Side-chain recognition between a minibinder and a LysR substrate-binding domain

The target is a LysR substrate-binding domain-containing protein from Actinomycetes. Its site consists of an exposed strand, a largely hydrophobic surface beside it, and a partly acidic helix. All structures and binding effects described here are computed, not measured.

Target sequence: MRLVHLLDDPYRAVLPKGHRLAVKRVLDLADLAGEPWVGSERPGPCLDAVLDGCAAAGFTPAYVVESEDYATAQGFVAAGLGISLIPDLGLANRHSGVVVRRVRGPEPVRSIHAAVRETSLGRPALDGLLAALRNASAG

Starting minibinder: MKLKDGYEYYPFKISSSSSSSSSDDDDDNFYLYIIITNDPDYRPPLDDLDDDDDVVDADYAISMFLSILQ

Here is the predicted structure of the unmutated complex.
Amino acid sequence: MRLVHLLDDPYRAVLPKGHRLAVKRVLDLADLAGEPWVGSERPGPCLDAVLDGCAAAGFTPAYVVESEDYATAQGFVAAGLGISLIPDLGLANRHSGVVVRRVRGPEPVRSIHAAVRETSLGRPALDGLLAALRNASAG
Amino acid sequence: MKLKDGYEYYPFKISSSSSSSSSDDDDDNFYLYIIITNDPDYRPPLDDLDDDDDVVDADYAISMFLSILQ
């Protein structure tokens, strides 16, 4: 099996409307250290990306609730339970009660790949599908 | 969706021929799995998943790819 990189999907800070940090266009990840956190990811590589970023910024998030999906996480944030990190693709249908901000220092990212058999590499049908997957996620 | 070793992956068995005229003699189907990892050297423990995967066209695979990530 060979991994073919498709895209990097950066996490965004998701805050309730009127949150004090919403005045910044770009947050430092450490700005969120003292906040209550709404969990947006199950155990796995997505959660690892978030926790690794927070550890690099010097903290471990204090989760107050876990969410089954990104829409539920946004609902908890809009209700005032805390803040969250949600990947950019997970914010295609943004909740009207939240604001979304870019993050630095570091910016957590999930990397998305296709795994294919080595014998499939170079086939025109596969090349076309890989290009289409990259294009679909860029829009 | 399948889970193995705490990772989520999604197998697709994809027709290499035109979807409008496809037949059962298309032995050129290929597998594609969607995997999330920040380790570029990760080798998923995926064996040949030839068990009963339905053949889909590329448009269906693209739609499911976006659905999985959103």

The binder's third strand pairs with the target strand through backbone hydrogen bonds to Ser111, His113 and Ala115, while its helix lies against target Ile112, Leu129 and Leu133. Each mutant is made from the template, the best design so far.

The first mutant is Glu8Leu/Leu32Tyr/Arg43Asp/Leu69Ala. Binder Glu8 forms a salt bridge with target Arg42, Leu32 sits among Ala114, Val116, Leu129 and Leu133, Arg43 grazes Met1, and Leu69 meets Leu89 and Ile112. The substitutions are predicted to destabilize the complex greatly. No reliable binding mode emerges. Tyrosine may be too large and polar for its hydrophobic surroundings, but its effect is not isolated.

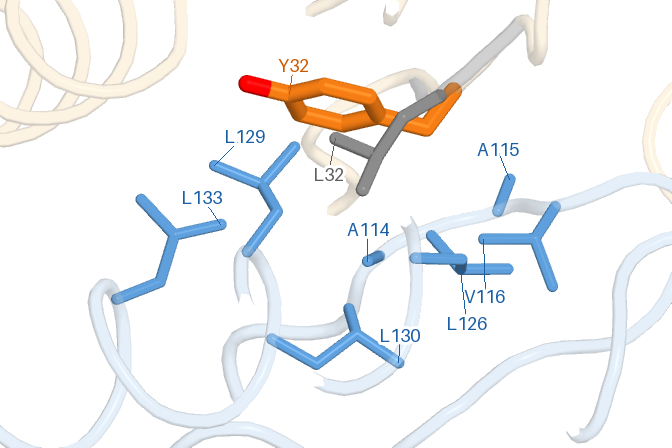
Leu32Tyr near target Ala114, Val116, Leu129 and Leu133, with the old side chain gray, the new one orange and target residues blue. The close-ups each come from a single predicted structure, whose polar contacts are dashed; the discussion ignores those that don't recur across predictions.

Phe30Leu/Leu69Met replaces a strand residue resting on target Ala125, Leu126 and Leu129, and the helix leucine beside target Leu89. Following these substitutions, predicted binding is reduced. Methionine keeps the old contacts, whereas Leu30 trades target Leu129 for Arg123, suggesting that the aromatic ring's reach matters.

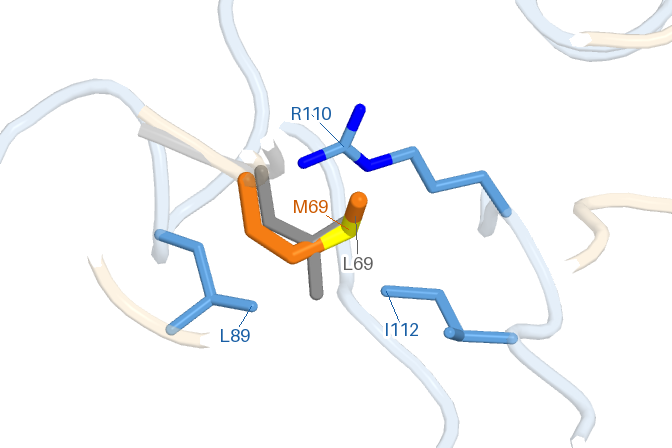
Leu69Met beside target Leu89, Arg110 and Ile112.

Leu32Phe/Leu66Ile alters the leucine among target Ala114, Val116, Leu129 and Leu133, and a helix leucine touching target Ala136. This mutant is expected to bind less tightly than the template. Ile66 retains its contact, but Phe32 loses target Ala114 and Val116; a ring probably fits this hollow poorly.

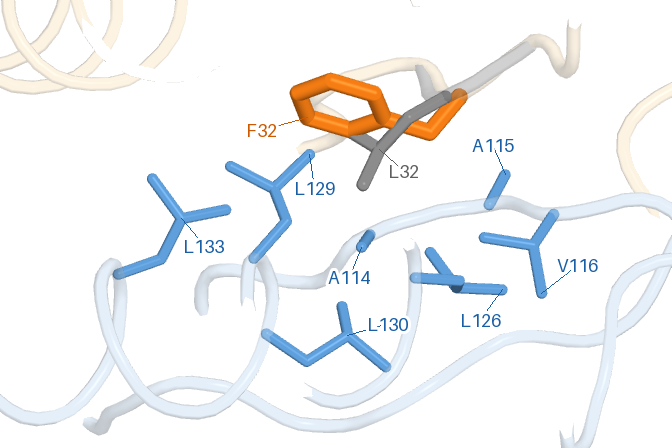
Leu32Phe near target Ala114, Val116, Leu129 and Leu133.

Ser20Pro/Leu66Gln changes a loop serine with no lasting contact and the leucine on target Ala136. Modelled binding is better than the template's, and this mutant becomes the template. Gln66 still touches Ala136, and Pro20 makes no lasting contact. Proline may stiffen the loop, but the contacts offer no clear explanation.

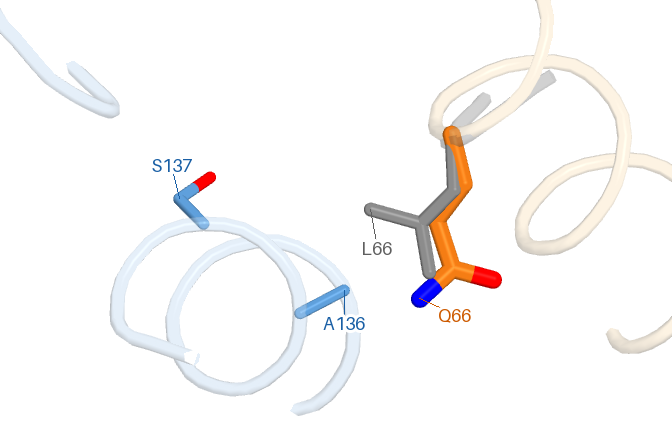
Leu66Gln beside target Ala136 and Ser137.

In Asp28Ser/Tyr33Asp/Ile62Gln/Leu69Val, the original Asp28 grazes target Arg123, Tyr33 covers Met1 and Ala115, Ile62 meets Leu129 and Ala132, and Leu69 touches Leu89 and Ile112. The predicted grip is far looser than before. Val69 keeps its partners, but Asp33 retains only its backbone hydrogen bond and Gln62 shifts to target Ala136. Lost hydrophobic packing is a likely cause.

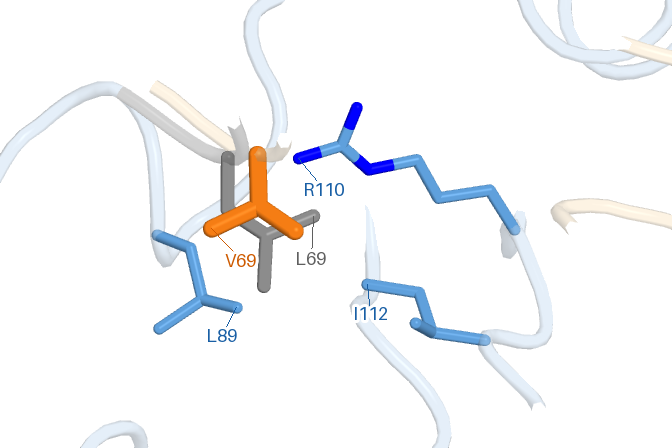
Leu69Val beside target Leu89, Arg110 and Ile112.

Next comes Ile14Val/Tyr33His/Asn38Lys/Ile62Val. Both isoleucines touch target Leu129, the tyrosine covers Met1 and Ala115, and the loop asparagine touches Ala49 and hydrogen-bonds to Asp52. Computation suggests better binding, and all four substitutions enter the template. Lys38 lies along target Pro45, Asp48 and Ala49 and forms a salt bridge with Asp52. Val14 keeps its contact, while His33 and Val62 pack less extensively. Charge complementarity plausibly contributes to the gain.

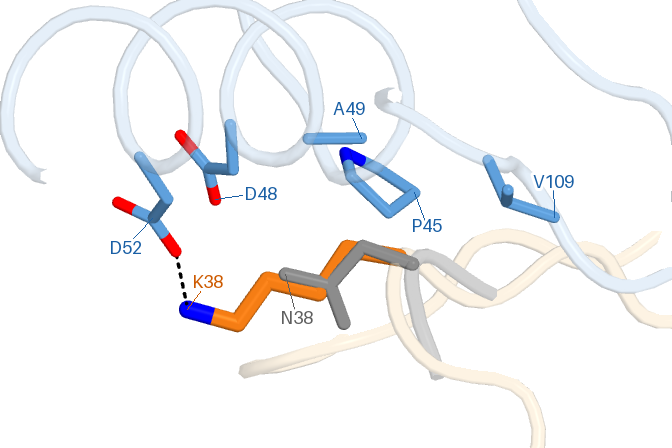
Asn38Lys near target Pro45, Asp48, Ala49 and Asp52.

Phe65Leu/Gln70Thr replaces a helix ring set among target Leu6, Ile112, Leu133 and Ser137, and a terminal residue skimming target Tyr70 and Leu89. The pair leaves the computed stability about unchanged, and the template stays. Leu65 keeps only Leu133, although new polar contacts from binder Glu8 and Tyr10 to target Arg42 may compensate.

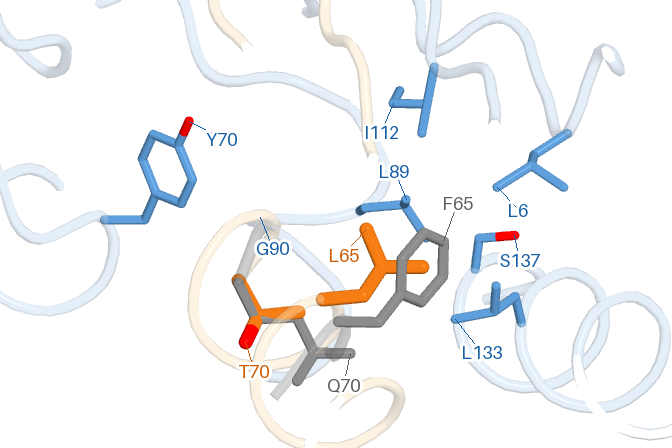
Phe65Leu/Gln70Thr near target Leu6, Tyr70, Leu89, Ile112 and Leu133.

In Leu3Asp/Glu8Leu/Thr37Val/Leu46Gln, binder Leu3 and Glu8 start near target Pro45, Thr37 pairs with Ser111, and loop residue Leu46 covers target Met1, Leu3 and Ala115. Following these changes, modelled binding is sharply reduced. Val37 preserves the backbone pairing, but Gln46 keeps only Met1, and binder Lys38 loses some packing. These losses may outweigh the contacts gained elsewhere.

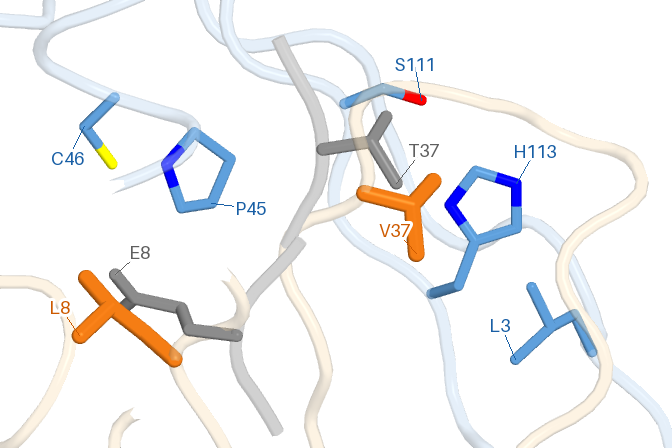
Thr37Val and Glu8Leu near target Pro45, Cys46, Ser111 and His113.

Asp27Leu/Ile35Pro/Leu46Phe/Phe65Leu alters a residue grazing target Arg123, a strand residue paired with His113, and side chains resting on target Leu3 and Ile112, respectively. The mutant is predicted to bind far less tightly than the template. It has no dependable placement. Proline lacks an amide hydrogen and could disrupt strand pairing, although the other substitutions may contribute.

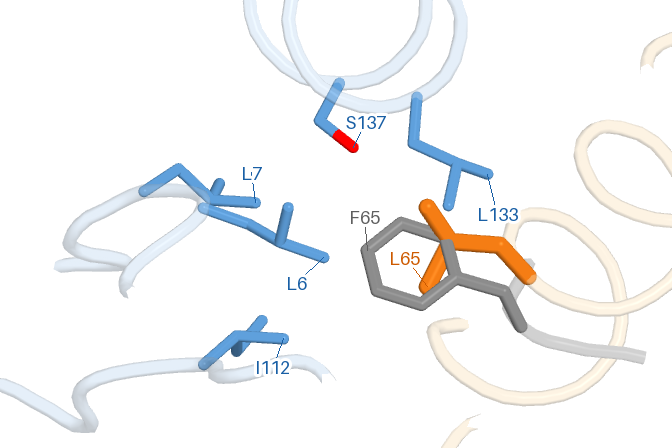
Phe65Leu near target Leu6, Ile112, Leu133 and Ser137.

In Ser16Ala/Lys38Asn/Asp51Glu/Val56Asp, all loop substitutions, the original Ser16 brushes target Arg123, Lys38 and Asp51 form salt bridges with target Asp52 and Arg117, and Val56 has no regular partner. Expected binding is far worse than the template's. Asn38 hydrogen-bonds to target Val109 and Ser111, but both salt bridges vanish, probably the greater loss.

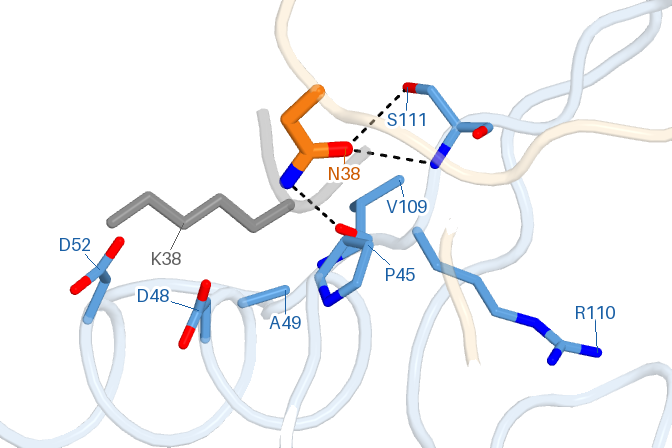
Lys38Asn near target Asp48, Asp52, Val109 and Ser111.

Tyr31Phe/Asp39Ile changes a strand tyrosine lying against target Arg117 and a loop aspartate grazing Val109 and Ser111. The computed grip is looser than before. Phe31 still meets Arg117 and Ile39 stays peripheral, while binder Lys38 loses target Pro45. These small shifts do not clearly explain the result.

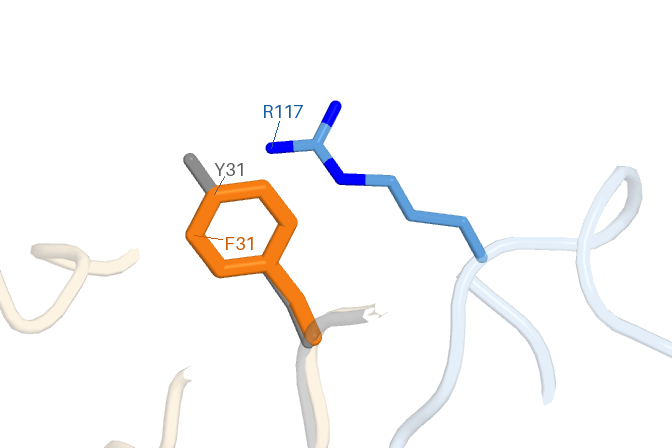
Tyr31Phe beside target Arg117.

Val14Met/Ile36Asn replaces strand residues that touch target Leu129 and target Arg110 and Ile112, respectively. Computation suggests much poorer binding. No credible complex forms. Asparagine may be too polar for a packed strand position, or methionine may crowd its neighbours.

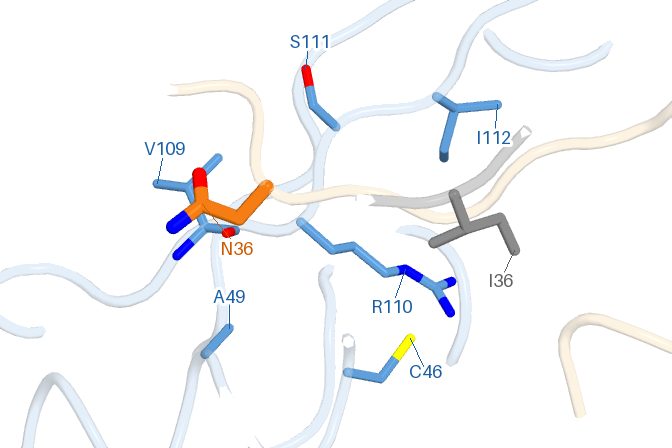
Ile36Asn, overlaid on the template's pose, near target Cys46, Arg110 and Ile112.

In Asp39Thr/Pro40Ser/Arg43Asn/Ala61Tyr, the loop proline initially rests on target Asp8 and Val109, while the others only brush the target. The combination is predicted to destabilize the complex. Ser40 exchanges that packing for a backbone hydrogen bond to target Ser111. Tyr61 reaches target Leu129 and Leu133, but the binder helix loses Ala136 and Ser137, so the added bulk may displace it.

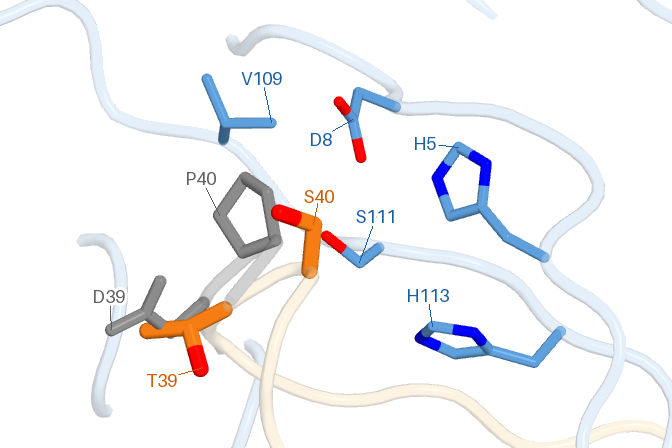
Pro40Ser and Asp39Thr near target Asp8, Val109, Ser111 and His113.

Lys38Asp/Asp39Glu changes the lysine paired with target Asp52 and its neighbour near target Ser111. Following these substitutions, predicted binding is reduced. Asp38 stays against the same helix, where target Asp48 and Asp52 probably repel it.

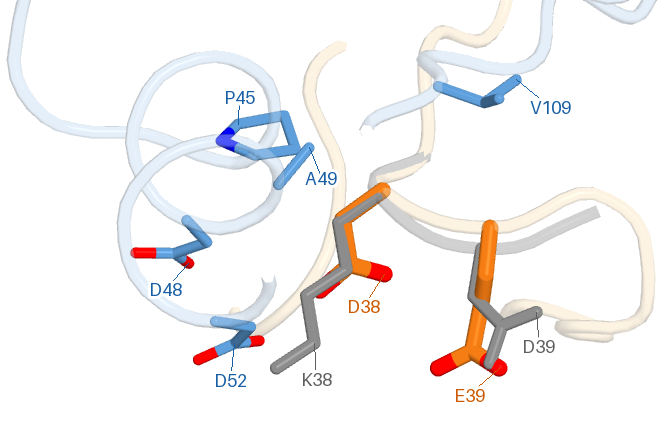
Lys38Asp/Asp39Glu near target Asp48, Asp52 and Val109.

Phe30Met/Lys38Arg replaces the ring on target Ala125, Leu126 and Leu129, and the lysine bridging to Asp52. The mutant is expected to bind less tightly than the template. Arginine preserves the lysine's contacts, whereas Met30 misses Leu129, as Leu30 does. Loss of the ring is thus the likelier cause.

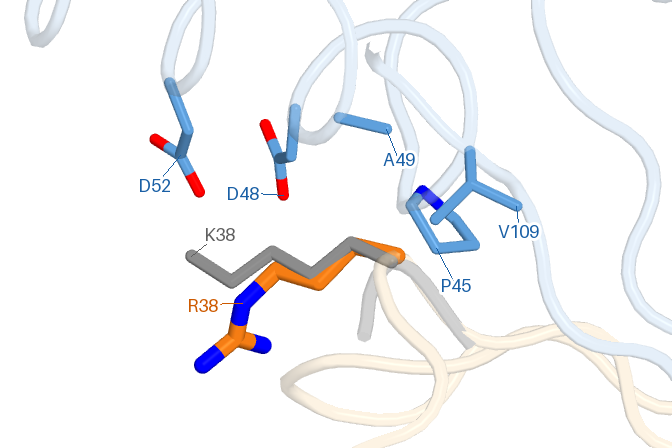
Lys38Arg near target Pro45, Asp48, Ala49 and Asp52.

In Thr37Gln/Lys38Glu/Ala61Leu/Phe65Gln, the original Thr37 pairs with target Ser111, Lys38 bridges to Asp52, Ala61 grazes Leu129, and Phe65 nestles against Leu6, Ile112 and Leu133. Modelled binding is far worse than the template's. No reliable arrangement appears; charge repulsion and a polar amide on a hydrophobic surface may both contribute.

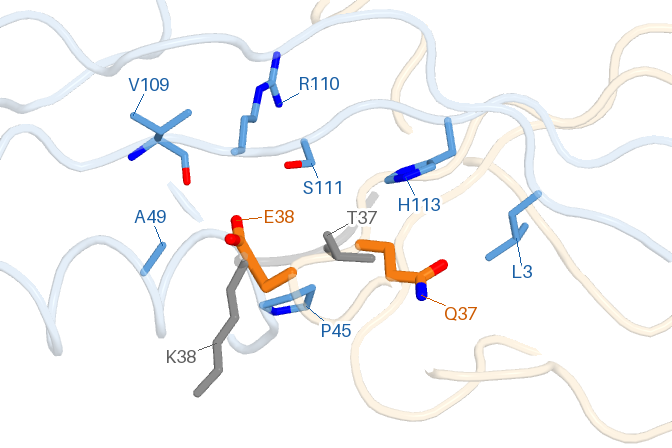
Lys38Glu and Thr37Gln near target Pro45, Ala49, Ser111 and His113.

The best design carries Ile14Val/Ser20Pro/Tyr33His/Asn38Lys/Ile62Val/Leu66Gln. It is predicted to bind far better than the starting minibinder, with a confidently modelled interface.

Final sequence: MKLKDGYEYYPFKVSSSSSPSSSDDDDDNFYLHIIITKDPDYRPPLDDLDDDDDVVDADYAVSMFQSILQ

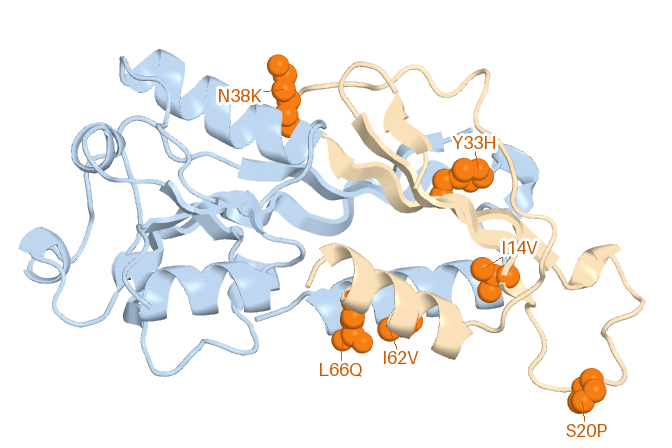
The final complex, with the target pale blue, the binder pale orange and side chains that differ from the start as orange spheres.

The predictions favor a binder whose strand pairs with the target through positions 33, 35 and 37, with hydrophobic side chains fitted around it: phenylalanine at 30, leucine at 32 and 46, and isoleucine at 35 and 36. They also favor lysine at binder position 38, facing target Asp52, and aspartate at 51, facing target Arg117. Binder Phe65 and Leu69 carry the helix contacts, although leucine at 65 is tolerated alongside Gln70Thr. Because every mutant combines substitutions, these preferences are inferences. On the same evidence, the changes to avoid are aromatic bulk at 32, proline within the paired strand, polar replacements at 36, 46 or 65, and negative charge at 38.